User: What is the target, and where does the binder sit on it? These are the starting sequences.

Target: MSRMLELLGKMLRIGLSKGDSIITIEKELTYLDYYMRIQKIQLEDRFEFKIDSPKELEHYYIPKLTLQPFVENAVIHGFQDGRKGKVTISVQEEANHLIIKVIDNGIGFNTLTPSKNKLHTGGYGIRNVIERLDVYFGKETSVNVMNREEGGIMVLIRIPKVKEQSGIQHTTA

Starting nanobody: EVQLVESGGGLVQAGESLRLSCAASGSDSPINWMGWYRQPPGKQREGVAAIEGRILFIYAESVKGRFAISKANAKNTVYLQMNSLRPEDTAVYYCKVNDKGVDYWGQGTQVTVSS

Computed backbone of the complex, before any changes:
Amino acid sequence: MSRMLELLGKMLRIGLSKGDSIITIEKELTYLDYYMRIQKIQLEDRFEFKIDSPKELEHYYIPKLTLQPFVENAVIHGFQDGRKGKVTISVQEEANHLIIKVIDNGIGFNTLTPSKNKLHTGGYGIRNVIERLDVYFGKETSVNVMNREEGGIMVLIRIPKVKEQSGIQHTTA
Amino acid sequence: EVQLVESGGGLVQAGESLRLSCAASGSDSPINWMGWYRQPPGKQREGVAAIEGRILFIYAESVKGRFAISKANAKNTVYLQMNSLRPEDTAVYYCKVNDKGVDYWGQGTQVTVSS
């Protein structure tokens, strides 16, 4: 209980930060690490989490809580089939962009009924992130979603590299 | 009523490319969700790719990396670029859009990939 409250407190500090809505990838991944530790406590090792992020990429900036709705969605849907859940976050670079993947091993989605897919039923969190990314970066960003052959979903987020907190404005594009 | 006109299908050899187009008319506003489905011979219709807004792309695993969906908002037209085609990509391809909560389907265009 006190360990959970401590983790929740650390998450709230990052999520409620009063500064700009732009943070380092390091801080975003730290927030996600706390979230995943809470889930591991509640799920009693029935859920495995991995973050694969080179340290040299963690100094770039992204809008706050860009990854969080995708990770939450992966946990919610990745566990519901009764097997041991696994969520992996990886960060890679491609020229002037970062490639961030959120991968789960859960129940995929049925592309024949898109209104029942995670993206539509993922609620306002994912839609809000998509809208924010579009406003910040426009065509310099994309989000690609697919079922994996091994089972589960991969979300691939492509965003431009931003080196400084003030670099996400229309004058820096 | 939204009306859909599909084009770009045909017969090609394995490894070649095709580009499908689907033009939507009859809507007063840009259509936000547009996608492609296919029905292989003797099988159920399956989703291939979809685009929502400007930056959200959804792909069937079997076509990721080979197919690319895009749209021209000024023309309410969605495209499917199909590269490295395989015989198993043979199907009738259908355009689908969702406009104001209503789904509209095209009539389909045949794509045949010979070995």

Model: The target is a two-component sensor histidine kinase from Halalkalibacter akibai, possibly just one domain of it. The site spans a helix from I126 to D134, a strand from S142 to M146, and nearby loop residues including F109, L112 and L119. Numbering is sequential along each chain, with no antibody scheme. All structures and binding outcomes here are computed predictions, and none has been measured.

User: What does swapping Y to R at position 59 of the binder do?

Model: The variant ranks far worse than the starting design, which remains the parent sequence. Y59, in CDR2, makes a backbone hydrogen bond with target V145, and with arginine there is no reliable pose. Arginine has the same backbone groups, so that bond alone does not explain the loss.

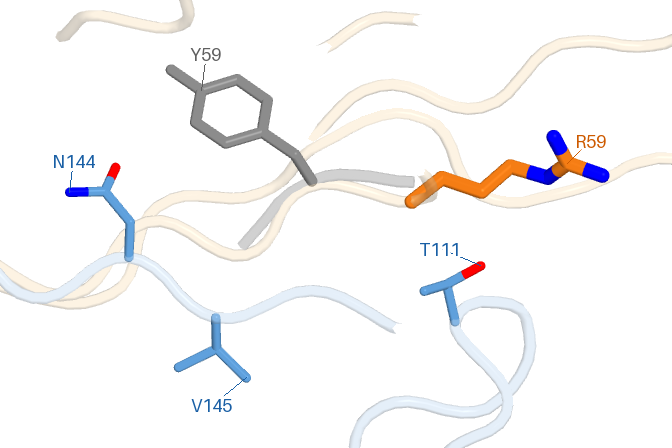
Y to R at position 59 near target T111, N144 and V145, with the old side chain gray, the new one orange and target residues blue. Here and below, any dashes link polar atoms that lie close in one sampled model; the description keeps to bonds found in a majority of the models.

User: What about L to I at position 56 with F to G at position 57?

Model: The calculation strongly disfavors the pair. In this part of CDR2, L56 rests against target L119, I130 and V143, while F57 lies over S142 and N144 and forms backbone hydrogen bonds with V143 and V145. The variant cannot be placed confidently. Branching nearer the backbone and removing a ring could both disturb this strand pairing.

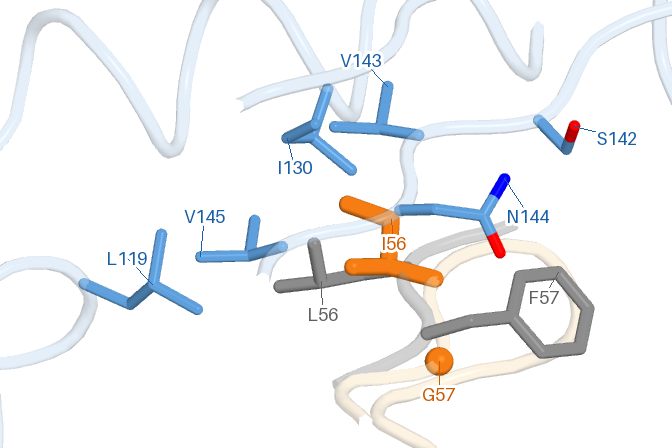
L to I at position 56 and F to G at position 57, beside target L119, I130 and S142 to V145.

User: And F to Q at position 57?

Model: It ranks worse, and its pose is uncertain. Glutamine can still make backbone bonds, but its flexible, polar side chain probably covers target S142 and N144 less well than a flat ring.

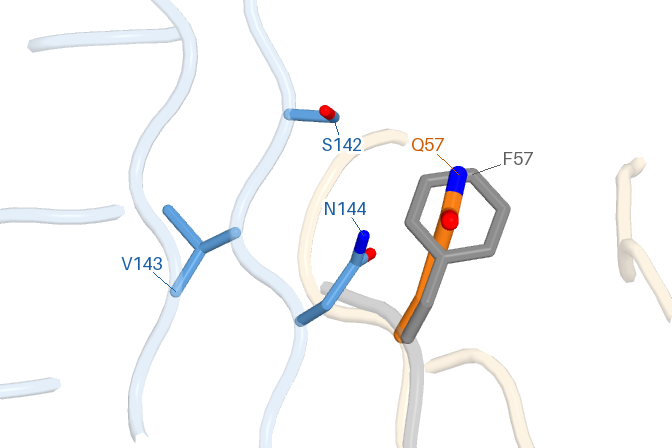
F to Q at position 57, beside target S142, V143 and N144.

User: How does I to N at position 55 fare?

Model: Far worse in the ranking. Binder I55, also in CDR2, nestles among target I130, L133, D134 and T141, and its backbone bonds to V143. No dependable pose emerges with asparagine. Burying an amide against this largely hydrophobic patch would likely cost its hydrogen bonds to water.

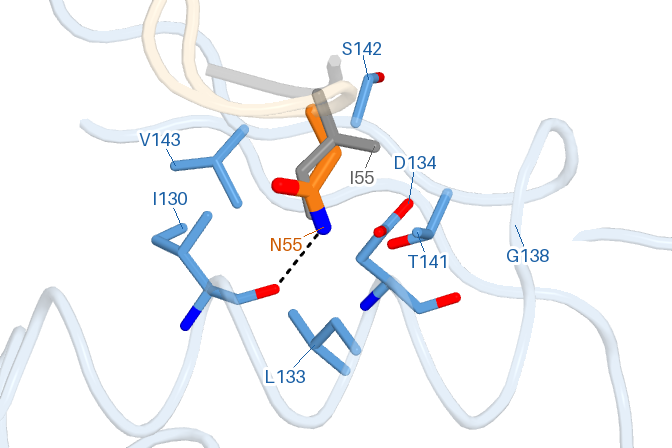
I to N at position 55, among target I130, L133, D134, T141 and V143.

User: What happens with F to G at position 57 alone?

Model: This variant is disfavored and has no settled pose. Glycine removes the ring from target S142 and N144 and may loosen the paired backbone. The drop is smaller than when position 56 also changes, suggesting that isoleucine there carries a cost of its own.

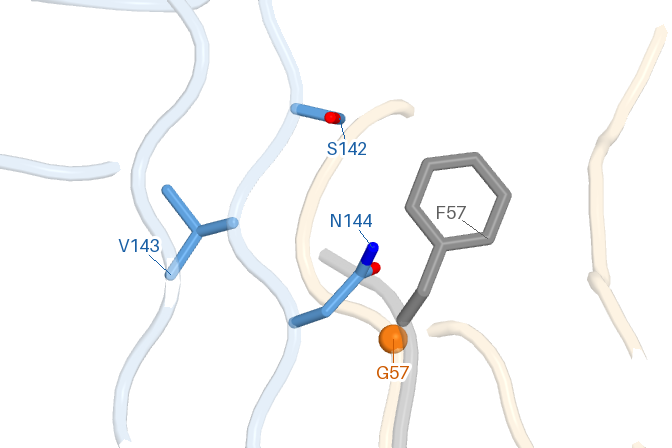
F to G at position 57, beside target S142, V143 and N144.

User: Suppose the swaps are I to V at position 55 and F to D at position 57?

Model: Together they rank worse, without a trustworthy pose. Valine offers less hydrocarbon to target I130 and L133, and aspartate, a poor strand former, replaces the ring over S142 and N144 with a charge. Either could be responsible.

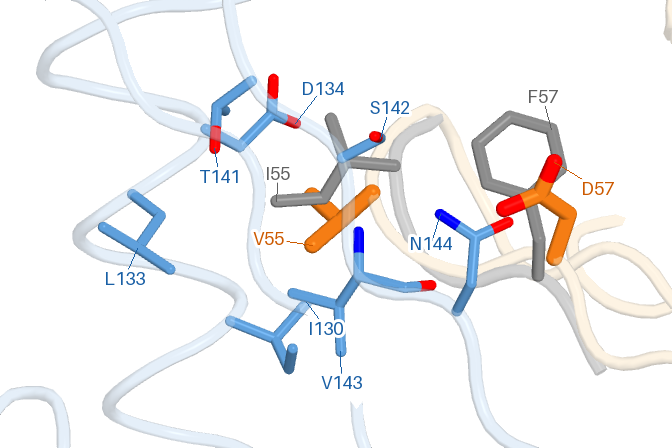
I to V at position 55 and F to D at position 57, near target I130, L133, S142 and N144.

User: And I to Q at position 55 with F to Y at position 57?

Model: That combination is heavily disfavored, and its placement is unresolved. Glutamine brings an amide to the patch around target I130 and L133, echoing the asparagine variant. Tyrosine keeps the ring and adds a hydroxyl, but its separate effect is unknown.

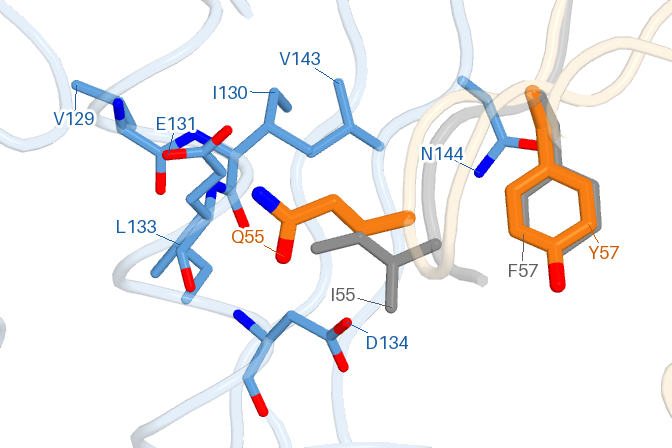
I to Q at position 55 and F to Y at position 57, near target I130, L133, V143 and N144.

User: What does F to W at position 57 give?

Model: A variant that ranks far worse, with no convincing pose. Aromatic character is apparently not enough. The larger indole may fit poorly over target S142 and N144 while the backbone stays paired.

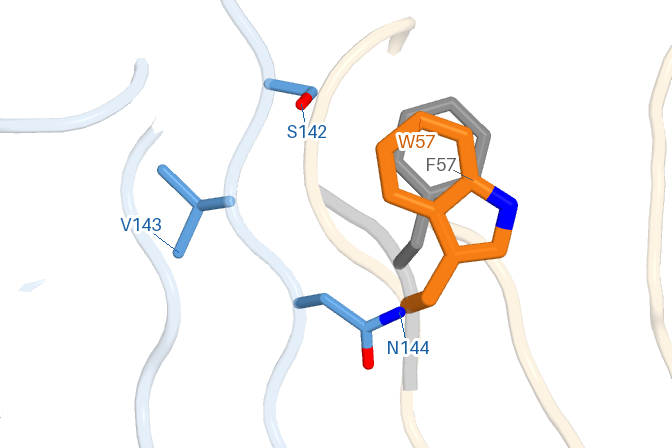
F to W at position 57, beside target S142, V143 and N144.

User: How about I to Q at position 58 with N to Y at position 98?

Model: The calculation favors this variant, and it becomes the parent sequence. In CDR2, I58 presses against target F109 and L119, whereas Q58 only brushes F109, L112, T113 and V145. Position 98, in CDR3, has no consistent target contact before or after. The binder also loses the salt bridge from E52 to target R127, the contact of F57 with N144, and the backbone bond from Y59 to V145. These changes do not explain the gain, and neither swap can be credited alone.

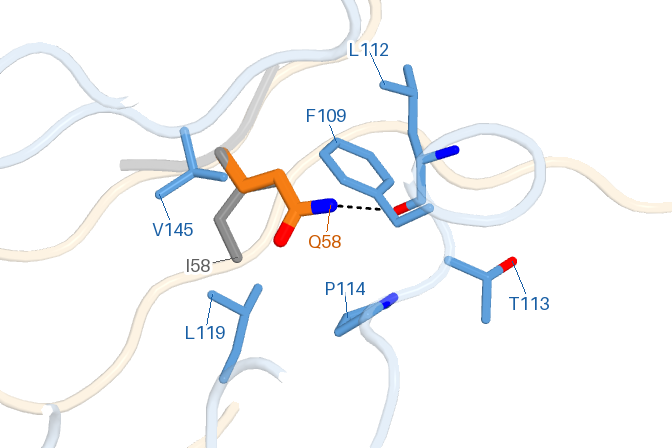
I to Q at position 58, among target F109, L112, T113, L119 and V145.

User: What about A to P at position 50?

Model: It ranks far below the new parent sequence and yields no reliable pose. Binder A50, at the start of CDR2, has no persistent target contact in this parent, so the effect may be indirect. Proline lacks a backbone NH and could distort the strand leading into the binding loop.

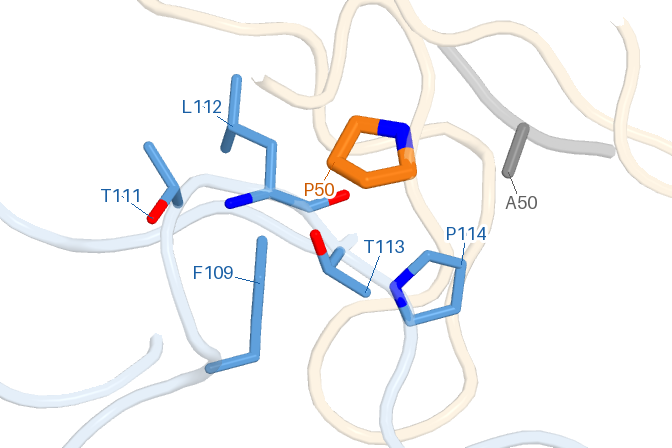
A to P at position 50, near target F109 and T111 to P114.

User: And E to A at position 52 with F to W at position 57?

Model: The pair is strongly disfavored, leaving the pose uncertain. In the parent, CDR2 residue E52 leans on target I130, while F57 touches S142 and keeps its backbone bonds to V143 and V145. Tryptophan alone is costly in the starting design, so this says little about alanine.

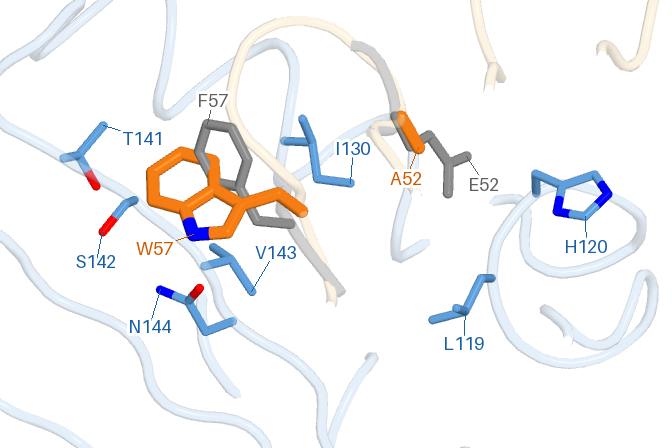
E to A at position 52 and F to W at position 57, near target I130 and S142 to N144.

User: What if F to W at position 57 comes with Y to S at position 98?

Model: This ranks far worse too, and cannot be placed with confidence. Binder Y98 has no stable target contact to lose. The likelier cause is the indole replacing phenylalanine beside target S142, though serine's share is not isolated.

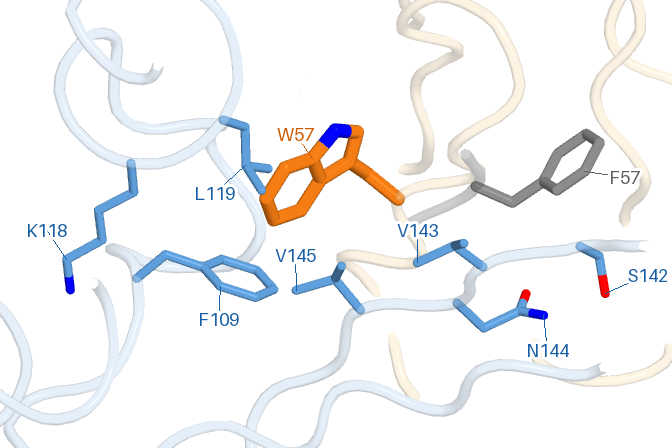
F to W at position 57, beside target S142 to V145.

User: How does N to W at position 32 fare?

Model: It ranks far better and is carried forward as the parent sequence. In CDR1, N32 touches only target R127, while W32 lies against R127, I130 and E131 on the helix. The broad indole plausibly shields hydrophobic I130 and the aliphatic stems of the two charged residues. Because it is the only swap, the gain can be assigned to it.

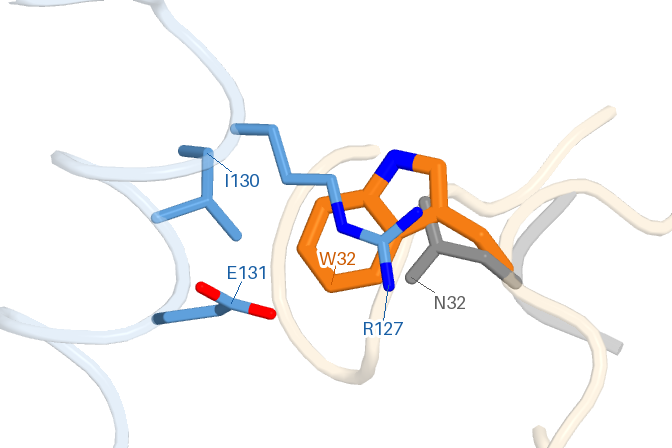
N to W at position 32, beside target R127, I130 and E131.

User: What about L to W at position 56 with Q to F at position 58?

Model: The calculation disfavors them by a wide margin, and no firm pose results. In this parent, binder L56 fits against target I130, V143 and V145, and Q58 rests on L112 and V145. Two bulky rings may overcrowd that space, although either alone might be the problem.

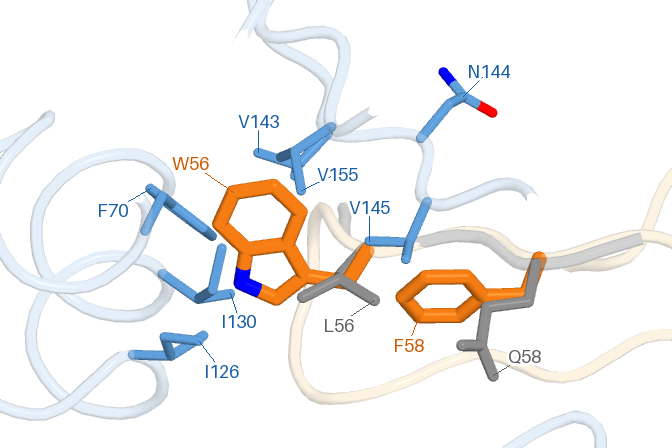
L to W at position 56 and Q to F at position 58, near target I126, I130, V143 and V145.

User: And I to V at position 55 with Y to G at position 59?

Model: The variant ranks far worse, so the parent stays. The binder adopts a different pose, in which V55 touches target I130 and V143 but lacks isoleucine's contacts with L133, D134 and T141 and its backbone bond to V143. Binder Y59 only grazes target N144, and G59 grazes N147. A smaller anchor and a more flexible backbone could both contribute.

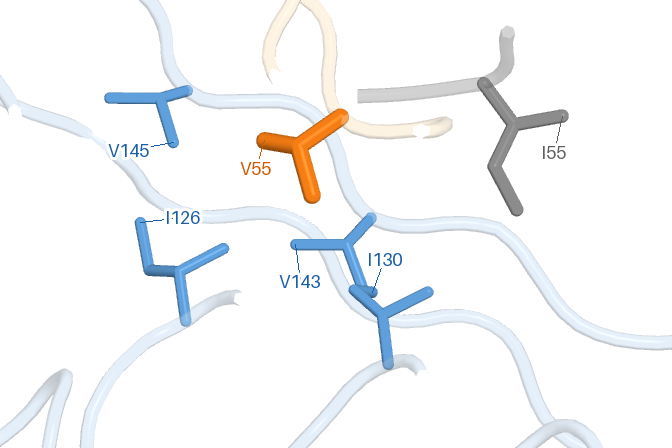
I to V at position 55, near target I126, I130, V143 and V145.

User: Which design comes out best, and what does this target want?

Model: The best combines N to W at position 32, I to Q at position 58 and N to Y at position 98. It ranks far better than the start, and its interface is predicted with confidence.

Final nanobody: EVQLVESGGGLVQAGESLRLSCAASGSDSPIWWMGWYRQPPGKQREGVAAIEGRILFQYAESVKGRFAISKANAKNTVYLQMNSLRPEDTAVYYCKVYDKGVDYWGQGTQVTVSS

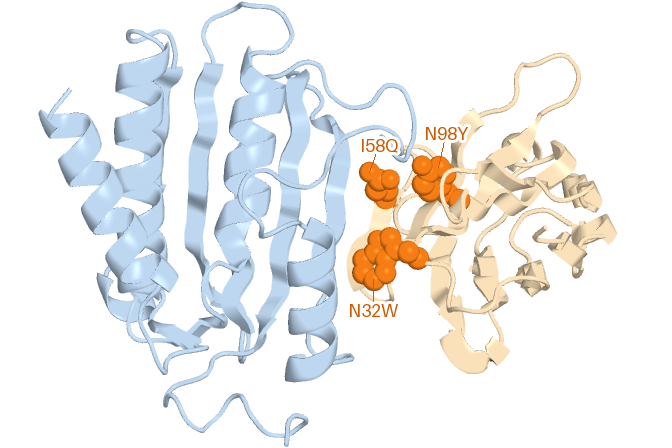
The whole final complex, with the target pale blue, the binder pale orange and the side chains that differ from the start as orange spheres.

The predictions favor a CDR2 whose backbone pairs with target V143 and V145, supported by closely fitting hydrophobic side chains. That means isoleucine at binder position 55 against target I130 and L133, leucine at 56 between helix and strand, and phenylalanine at 57 over S142 and N144. The clearest gain comes from tryptophan at 32, covering target R127, I130 and E131.

At the edges, binder R54 forms a salt bridge with target D134, though its value is untested. Glutamine at 58 and tyrosine at 98 are supported only as a pair.

The predictions argue against an amide at binder position 55, glycine, glutamine or tryptophan at 57, proline at 50 and arginine at 59. Added bulk at 56 and 58 together is also disfavored.